How does an antibody grip a helical surface where oily side chains lie beside charges of both signs? It has to cover the former without leaving the latter stripped of water and unpaired. That is the problem posed by this site on a DUF721 domain-containing protein from Cytophagales.

Target sequence: MRKKYEENARSGERSLKSAITEMLNTYNLKRKYDAANVIASWEKLMGKTIANRTGKIFVKKQVLFVEIQSAPLKHELNMSKSKILDIFKREFGEGVVDEVIFM

Starting antibody Fv: VH: EVQLLESGGGLVQPGGSLRLSCAASGFTDDIPDMSWVRQAPGKGLEWVSSITLLGGRPYYADSVKGRFTISRDNSKNTLYLQMNSLRAEDTAVYYCARDYIYSVLDMLYFAVWGQGTTVTVSS VL: QAVLTQPASLSASPGASASLTCTLRSGSKPVSHTYYWYQQKPGSPPQYLLRYHSESLKQQGSGVPSRFSGSKDASANAGILLISGLQSEDEADYYCMIQQIKYVVFGGGTKLTVL

The predicted pose of the binder on its target:
């Protein structure tokens, strides 16, 4: 009786742990895919002029970091952050890019 | 120059289905966001659905959610609208439209329009 | 979601000016929008005219005469299309539009008559 209960409890615990692990792996893979998709899409969304003055791009914790190699352009982009974020939300959905930082 | 041509309109009974097509020609390298906009006889413009360039994300007006499906076949430069469970209020001219993206700071929504295809839903 | 309201009709004389309003009633949040304007003549699809967000973020459509211009009336929460020096070919339906994240909203349209 006690041995069956412990085995059933352990089996149930393993199944729950396995389901949680699969959910975390799926979530992490989606995050990596979404970030890669944003980075790969930069030139098509922002245009060639901006892309030609763009250095490093990366995403960390739903923040898009973009190196801009022109101070006047960086200023212009900073003035339009909310518009840029709305376009990104429309193209990629909520929760992929919550903030953008021009470096 | 980009040109858009809609087809697939016709007369259909309520509850029926139609599939609209929009053939695009004169495209270069980009595949822009594309949309369907309708106009009932004597009425104004009503946005129906859009599909985004990069994610292929569909968006629908509340009046058509669950009944209409937008899709595209980039190999054929063709936009589709599958319309199911059609109602009398779906009677309209259906326009295909595309955007231009000059830059993130210079978005032009509904830059090019087709000539439209007529859908009539009547008993 | 937002609603755009336009007067159904407007009349003005040749050579005069017409001011077409597009009043925004937002459902949830105040949002600064770009107002898009389209002209439609009978039997034809709509054509893009211009867009206006601010004096630094505006654009005129290719081939659209300079007598067409955009502005906003912040106190009325409205976009405005101004047509000066009215000509007979300006007689048409005019639609405003805003792009939201999930939705596109058109106004009901204004029929402009040039008498």
């Amino acid at each position: 009786m006690r041995k069956k209960y412990e085995e059933n409890a352990r089996s149930g615990e393993r199944s729950l742990k396995s389901a949680i692990t699969e959910m975390l792996n799926t979530y992490n893979l989606k995050r990596k895919y979404d970030a890669a998709n944003v980075i790969a899409s930069w030139e098509k969304l922002m245009g060639k002029t901006i892309a030609n003055r763009t250095g490093k791009i990366f995403v960390k914790k739903q923040v898009l970091f973009v190196e801009i190699q022109s101070a006047p352009l960086k200023h212009e982009l900073n003035m339009s952050k909310s518009k840029i974020l709305d376009i990104f939300k429309r193209e990629f959905g909520e929760g992929v890019v919550d903030e953008v930082i021009f470096m | 120059e980009v040109q858009l041509l809609e087809s697939g309109g016709g007369l259909v009974q309520p509850g029926g289905s139609l599939r609209l097509s929009c053939a695009a020609s004169g495209f270069t390298d980009d595949i822009p966001d594309m949309s369907w906009v309708r106009q009932a006889p004597g009425k104004g413009l009503e946005w129906v659905s859009s599909i985004t360039l990069l994610g292929g994300r569909p968006y629908y007006a509340d009046s058509v959610k669950g009944r209409f499906t937008i899709s595209r076949d980039n190999s054929k430069n063709t936009l589709y609208l599958q319309m199911n469970s059609l109602r009398a209020e779906d009677t309209a001219v259906y326009y295909c439209a595309r955007d231009y993206i000059y830059s993130v700071l210079d978005m032009l929504y509904f830059a090019v329009w087709g000539q439209g295809t007529t859908v009539t839903v009547s008993s | 979601q937002a609603v755009l309201t336009q007067p159904a009709s407007l009349s003005a004389s040749p050579g005069a000016s017409a001011s077409l309003t597009c009043t925004l009633r937002s459902g949830s949040k105040p949002v600064s929008h770009t107002y898009y304007w389209y002209q439609q003549k009978p039997g034809s699809p709509p054509q893009y005219l211009l867009r206006y967000h601010s004096e630094s973020l505006k654009q005129q459509g290719s081939g659209v005469p300079s007598r067409f211009s955009g502005s906003k009336d912040a106190s009325a929460n409205a976009g405005i299309l101004l047509i000066s020096g009215l000509q007979s070919e300006d007689e048409a339906d005019y639609y405003c539009m805003i792009q939201q994240i999930k939705y596109v909203v058109f106004g009901g349209g204004t029929k402009l008559t040039v008498l």

All structures and binding effects here come from computational prediction, not laboratory measurement. HC and LC mark the antibody's heavy and light chains, each numbered sequentially, and residues without a prefix belong to the target.

Initially, HC Asp33 forms a salt bridge with Arg90, HC Leu54 rests against Ser41, Lys44 and Leu45, and the third heavy-chain loop reaches Met46, Ile84 and Ile87. Each mutant is compared with the working design, the best so far, and its swaps are kept only where stated.

## Mutant 1: HC Tyr102

What does removing a hydroxyl with HC Tyr102→Phe do? The swap is predicted to be harmless, but brings no gain. Tyrosine only grazes Gly47, and phenylalanine only grazes Met46 and Gly47, so the hydroxyl seems to have little role.

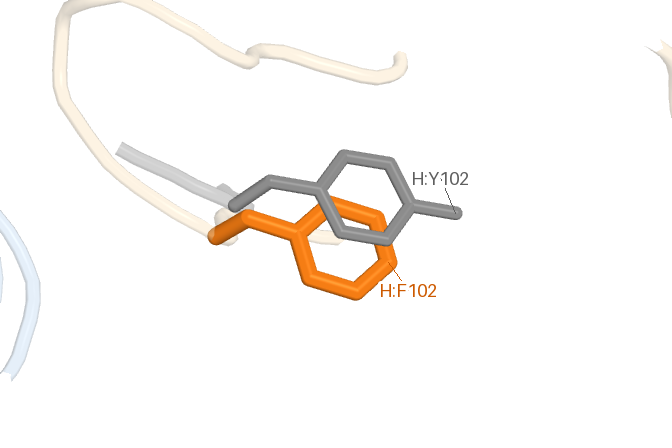
HC Tyr102→Phe, old side chain gray and new orange, with no target residue (blue in other close-ups) near enough to draw. Each close-up shows one of several predicted models, with close polar atoms joined by dashes; some don't hold up in repeat predictions, and the text doesn't count them.

## Mutant 2: LC Gln99

How does LC Gln99→Glu fare? It is predicted to diminish binding. Glutamine brushes Arg90, so an acid might look attractive, but the mutant cannot be placed reliably on the target. A nearby opposite charge does not guarantee a useful salt bridge.

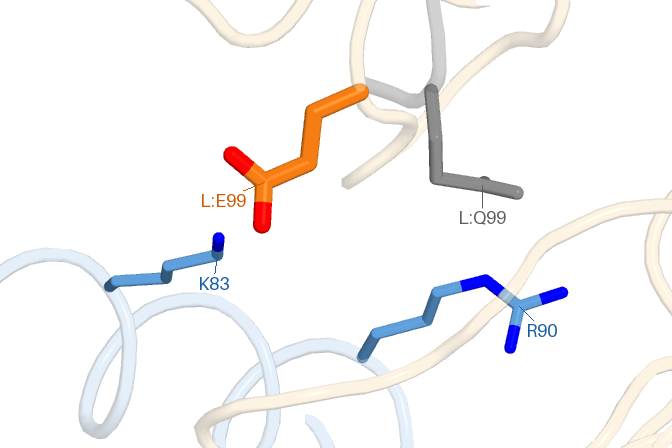
LC Gln99→Glu near Lys83 and Arg90, overlaid on the earlier pose.

## Mutant 3: LC Val104

What follows from LC Val104→Thr, which trades a methyl for a hydroxyl? The mutant is a better predicted binder and becomes the working design. Neither residue keeps steady contact with the target, so the contacts do not explain the gain.

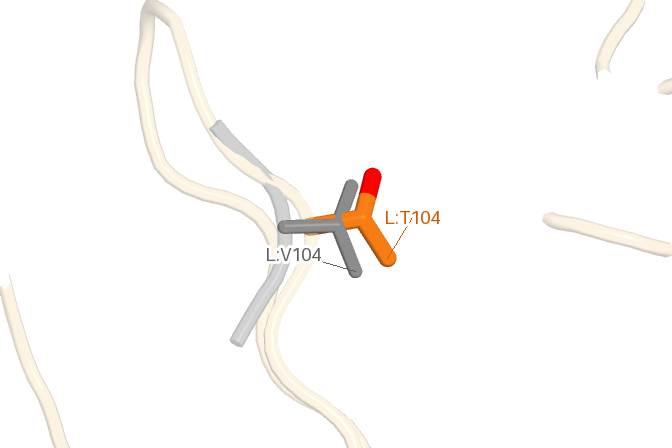
LC Val104→Thr, with no target residue close enough to draw.

## Mutant 4: HC Ser103

What does the larger, oilier side chain of HC Ser103→Leu bring? It is predicted to be harmful. Serine sits against Met46, whereas leucine merely skims Leu45 and Met46. HC Val104 gains packing with Leu45, but HC Leu54 loses Ser41, suggesting that the bulk shifts the fit.

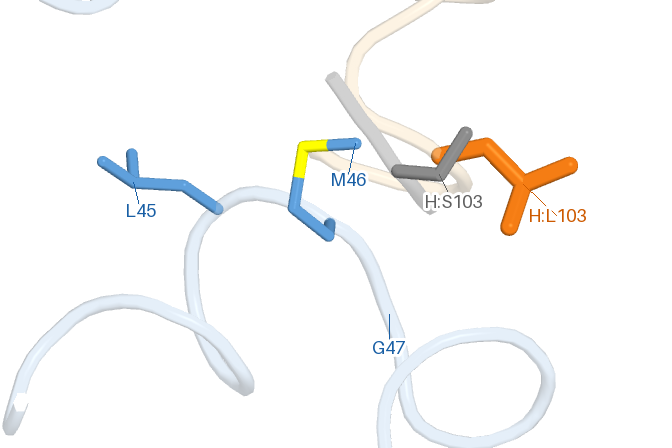
HC Ser103→Leu beside Leu45, Met46 and Gly47.

## Mutant 5: HC Asp33, HC Leu54, LC Ile101

What happens when HC Asp33→Glu, HC Leu54→Glu and LC Ile101→Phe come together? They are predicted to diminish binding sharply, leaving no dependable pose. The swaps lengthen Arg90's salt-bridge partner, put charge by Leu45 and Phe92, and enlarge a side chain fitted against Asp86, Lys89 and Arg90. Any could be responsible.

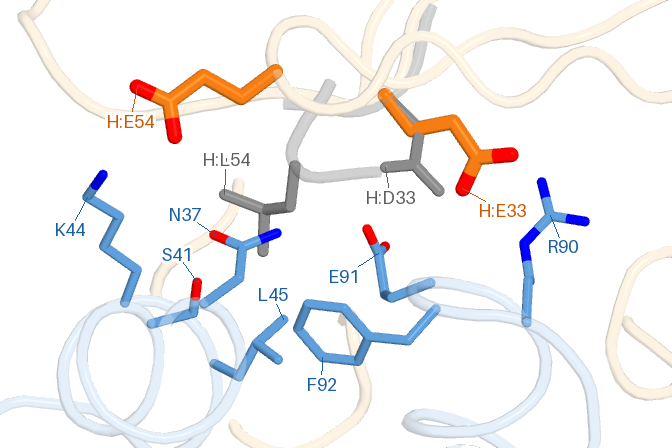
HC Leu54→Glu and HC Asp33→Glu overlaid on the earlier pose, near Lys44, Leu45, Arg90 and Glu91.

## Mutant 6: HC Ser50, HC Leu54, LC Thr34

How about HC Ser50→Gly, HC Leu54→Asn and LC Thr34→Glu? This is a far poorer predicted binder, with no trustworthy placement. HC Ser50 hardly reaches Arg90, and LC Thr34 hardly reaches Lys83. Losing the leucine's broader nonpolar packing is therefore a plausible cause, though it is not isolated.

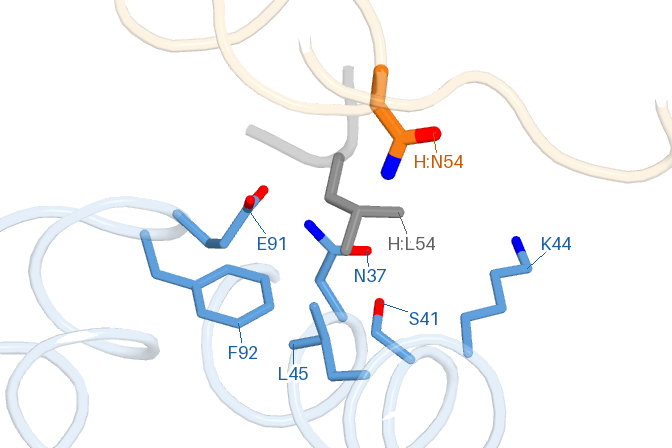
HC Leu54→Asn overlaid on the earlier pose, near Ser41, Lys44, Leu45 and Phe92.

## Mutant 7: HC Arg57

Does shortening a side chain with HC Arg57→Ser matter? The swap is predicted to be harmful. Arginine lies against Phe92 and Gly93, a reach serine probably lacks, although the mutant's pose is too uncertain to confirm this.

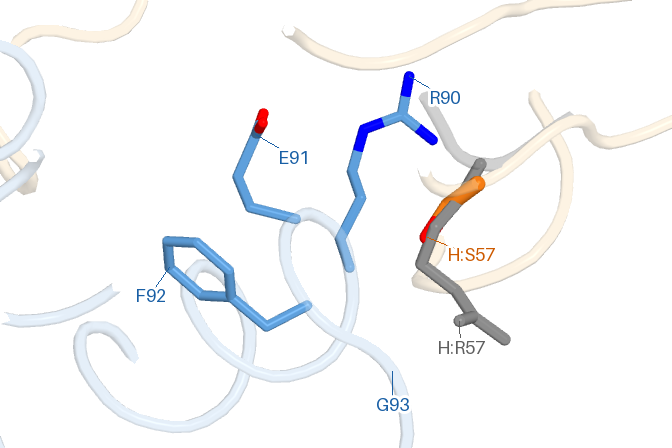
HC Arg57→Ser with Arg90, Glu91, Phe92 and Gly93.

## Mutant 8: LC Ile101

What is the effect of LC Ile101→Asp? It is predicted to diminish binding greatly. Isoleucine nestles against Asp86, Lys89 and Arg90, and its backbone hydrogen-bonds to Arg90, while aspartate yields no reliable pose. Despite the two basic neighbours, lost packing or repulsion from Asp86 may dominate.

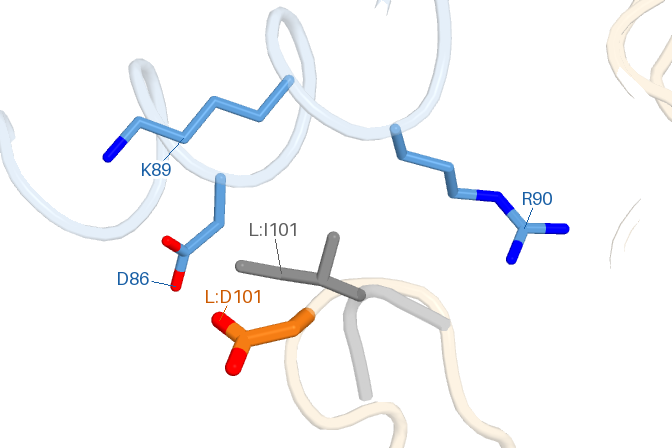
LC Ile101→Asp with Asp86, Lys89 and Arg90.

## Mutant 9: HC Leu53, HC Gly55, HC Val104

What comes of combining HC Leu53→Ala, HC Gly55→Thr and HC Val104→Ala? The trio is predicted to boost binding, and all three are carried forward.

Where glycine only brushes Glu91, HC Thr55 hydrogen-bonds to its side chain and backbone and packs against it and Phe92. HC Thr52 also gains a hydrogen bond to Glu91. HC Ala104 gives up Ile84 but keeps Met46, Ile87 and the backbone bond with Leu45, while HC Ala53 stays marginal. Hydroxyls suit a carboxylate, making the new network a likely contributor, but no swap can be credited alone.

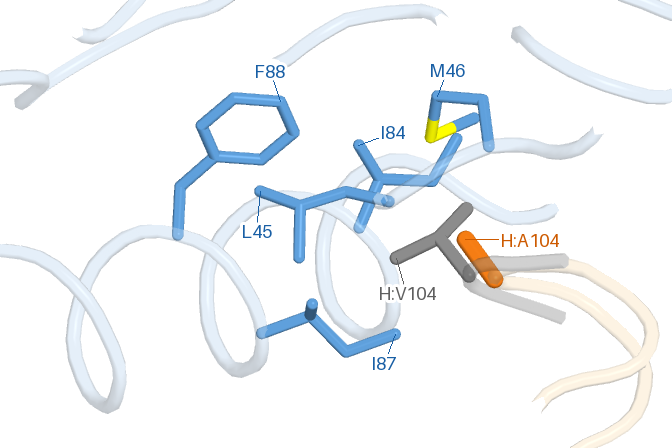
HC Val104→Ala among Leu45, Met46, Ile84, Ile87 and Phe88.

## Mutant 10: HC Thr52, HC Tyr59, HC Leu105

Where do HC Thr52→Glu, HC Tyr59→Arg and HC Leu105→Phe lead? They give a much poorer predicted binder whose position is unresolved. An acid replaces a hydrogen-bond partner of Glu91, and a base replaces the tyrosine holding Arg90, so like charges may repel at both places. Phenylalanine might also crowd leucine's spot against Ile84.

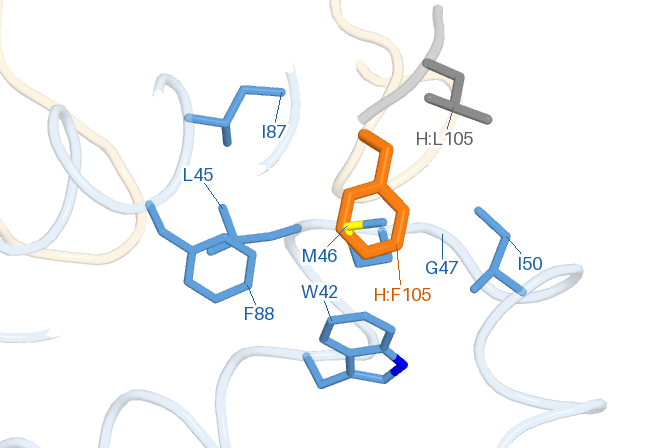
HC Leu105→Phe overlaid on the earlier pose, near Trp42, Met46, Ile50 and Ile87.

## Mutant 11: HC Ile31

Does the more flexible side chain of HC Ile31→Met change anything? Predicted binding stays about the same. Isoleucine's contact with Lys44 disappears, as does that of HC Met107 with Ile87, which suggests that neither is essential.

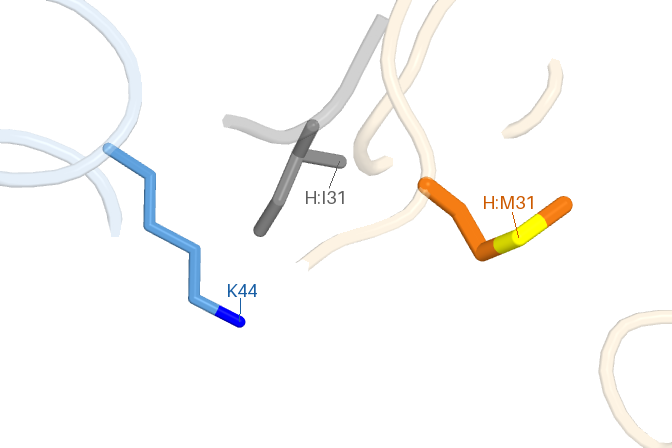
HC Ile31→Met near Lys44.

## Mutant 12: HC Thr52, HC Thr55, HC Gly56

How does the design respond to HC Thr52→Tyr, HC Thr55→His and HC Gly56→Lys? The set is predicted to be very harmful, and no convincing pose emerges. Both threonines hydrogen-bond to Glu91, with the glycine just alongside. Larger residues probably cannot reproduce that close arrangement, even with a lysine offering opposite charge.

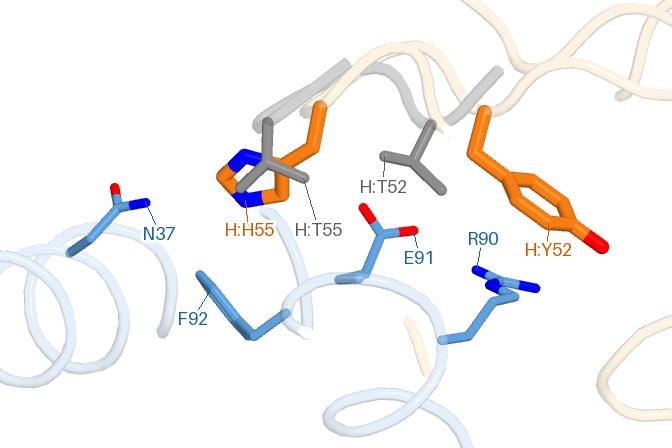
HC Thr55→His and HC Thr52→Tyr with Asn37, Arg90, Glu91 and Phe92.

## Mutant 13: HC Asp33, HC Thr52, LC Thr34

What about HC Asp33→Gln, HC Thr52→His and LC Thr34→Trp? Together they are predicted to diminish binding severely. The swaps remove the charge paired with Arg90, replace a hydroxyl bonded to Glu91 and add bulk near Lys83. Their effects cannot be separated, and the new contacts are uncertain.

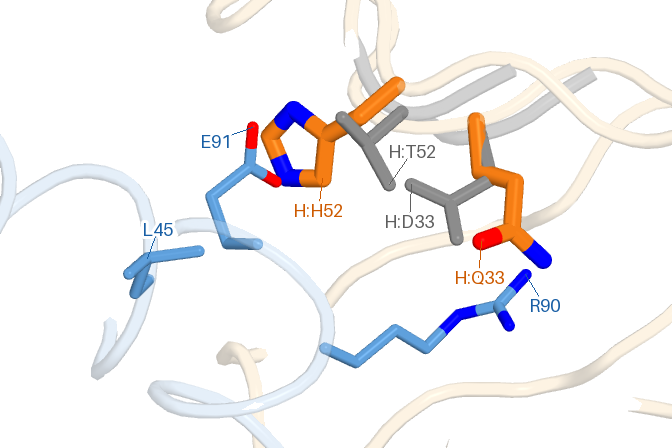
HC Thr52→His and HC Asp33→Gln overlaid on the earlier pose, near Leu45, Arg90 and Glu91.

## Mutant 14: HC Leu54

What does trimming a carbon with HC Leu54→Val do? It is predicted to be helpful and joins the working design. Valine retains leucine's packing with Ser41, Lys44, Leu45 and Glu91, along with its backbone bond to Glu91.

The differences lie elsewhere. HC Ala104 moves its backbone hydrogen bond from Leu45 to Met46, HC Leu105 gains Leu77, and HC Arg57 stops packing against Phe92 and Gly93. A smaller, still nonpolar side chain may let the loops settle differently.

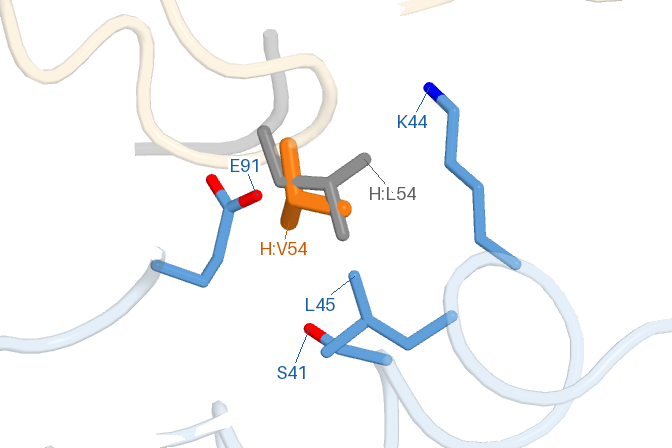
HC Leu54→Val with Ser41, Lys44, Leu45 and Glu91.

## Mutant 15: HC Asp99, HC Ser103, LC Ile101

How do HC Asp99→Glu, HC Ser103→Leu and LC Ile101→Val fare together? The result is a poorer predicted binder. Neither acid steadily touches the target, and valine preserves isoleucine's contacts. Leucine, however, loses serine's packing with Ile50 and only skims Met46. HC Leu105 also loses Leu77, though HC Asp30 gains a salt bridge with Lys44. Given mutant 4, the new leucine is the likeliest cause.

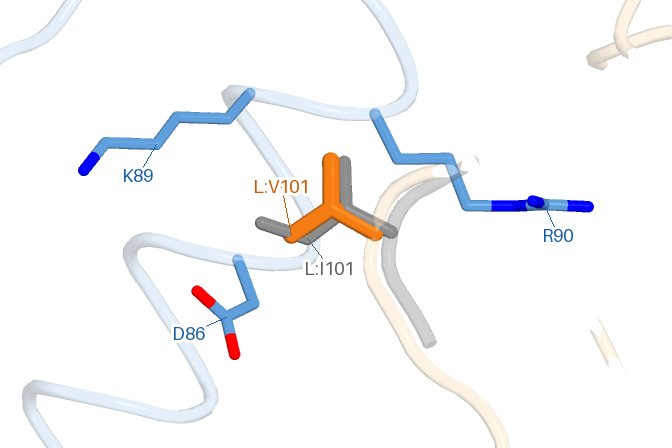
LC Ile101→Val with Asp86, Lys89 and Arg90.

## Mutant 16: HC Thr52, HC Val54, HC Ser103

What results from HC Thr52→Tyr, HC Val54→Lys and HC Ser103→Val? The combination is predicted to be strongly harmful, with no credible docking. The replaced residues contact Glu91, Leu45 and Ile50, respectively. Tyrosine may disrupt the bonds to Glu91, and lysine may be repelled by Lys44, but neither is tested alone.

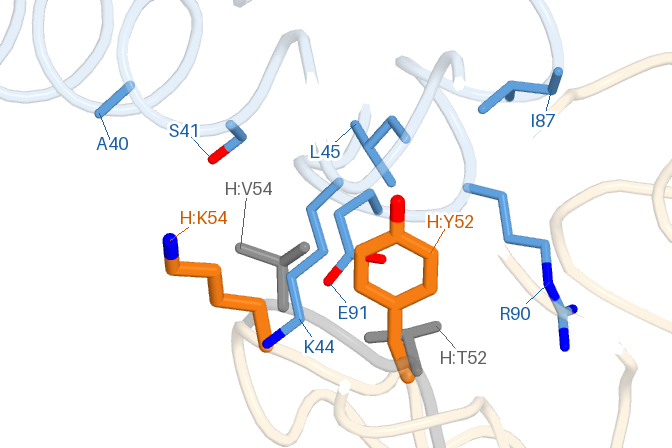
HC Val54→Lys and HC Thr52→Tyr overlaid on the earlier pose, near Lys44, Leu45, Arg90 and Glu91.

## Mutant 17: HC Asp99

What does HC Asp99→Glu do by itself? It is predicted to be harmless, without improving the design. Neither side chain holds a steady target contact. This suggests that mutant 15's loss comes from its other swaps.

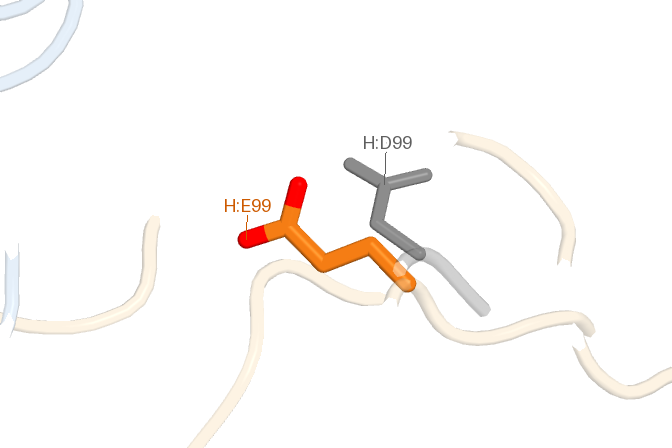
HC Asp99→Glu, with no target residue close enough to draw.

## What the predictions favor

The best design overall is mutant 14, which carries LC Val104→Thr, HC Leu53→Ala, HC Leu54→Val, HC Gly55→Thr and HC Val104→Ala. It is a far better predicted binder than the starting antibody, although confidence in its modelled interface is only moderate.

Final sequence: VH: EVQLLESGGGLVQPGGSLRLSCAASGFTDDIPDMSWVRQAPGKGLEWVSSITAVTGRPYYADSVKGRFTISRDNSKNTLYLQMNSLRAEDTAVYYCARDYIYSALDMLYFAVWGQGTTVTVSS VL: QAVLTQPASLSASPGASASLTCTLRSGSKPVSHTYYWYQQKPGSPPQYLLRYHSESLKQQGSGVPSRFSGSKDASANAGILLISGLQSEDEADYYCMIQQIKYTVFGGGTKLTVL

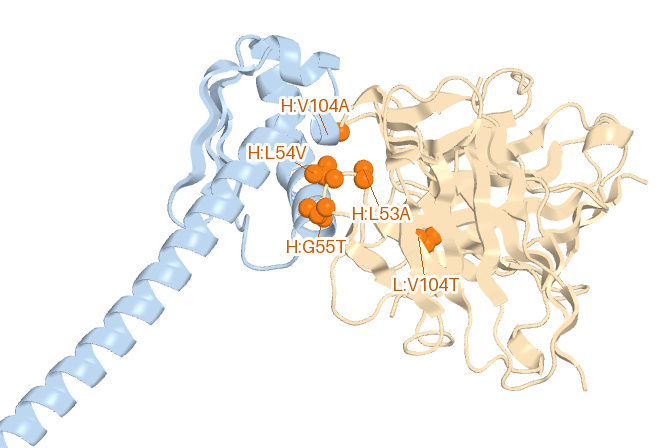
The whole final complex, with the target pale blue, the antibody pale orange and side chains that differ from the start as orange spheres.

The predictions favor a binder that surrounds Arg90 and Glu91 with closely fitting partners. Arg90 pairs with an acid, HC Asp33, and is flanked by HC Tyr59 and the branched, nonpolar LC Ile101. Glu91 takes hydrogen bonds from the small hydroxyl-bearing HC Thr52 and HC Thr55, while the long HC Arg57 reaches the backbone of Phe92.

The oilier surface appears to suit modest side chains: nonpolar HC Val54 against Leu45, small HC Ser103 and HC Ala104 against Ile50 and Met46, and HC Leu105 against Leu77.

Single swaps argue against acids at LC positions 99 and 101, leucine at HC 103 and serine at HC 57. Combined swaps warn, less conclusively, against bulk or charge at HC 52, a large ring at HC 55, and polar or charged residues at HC 54.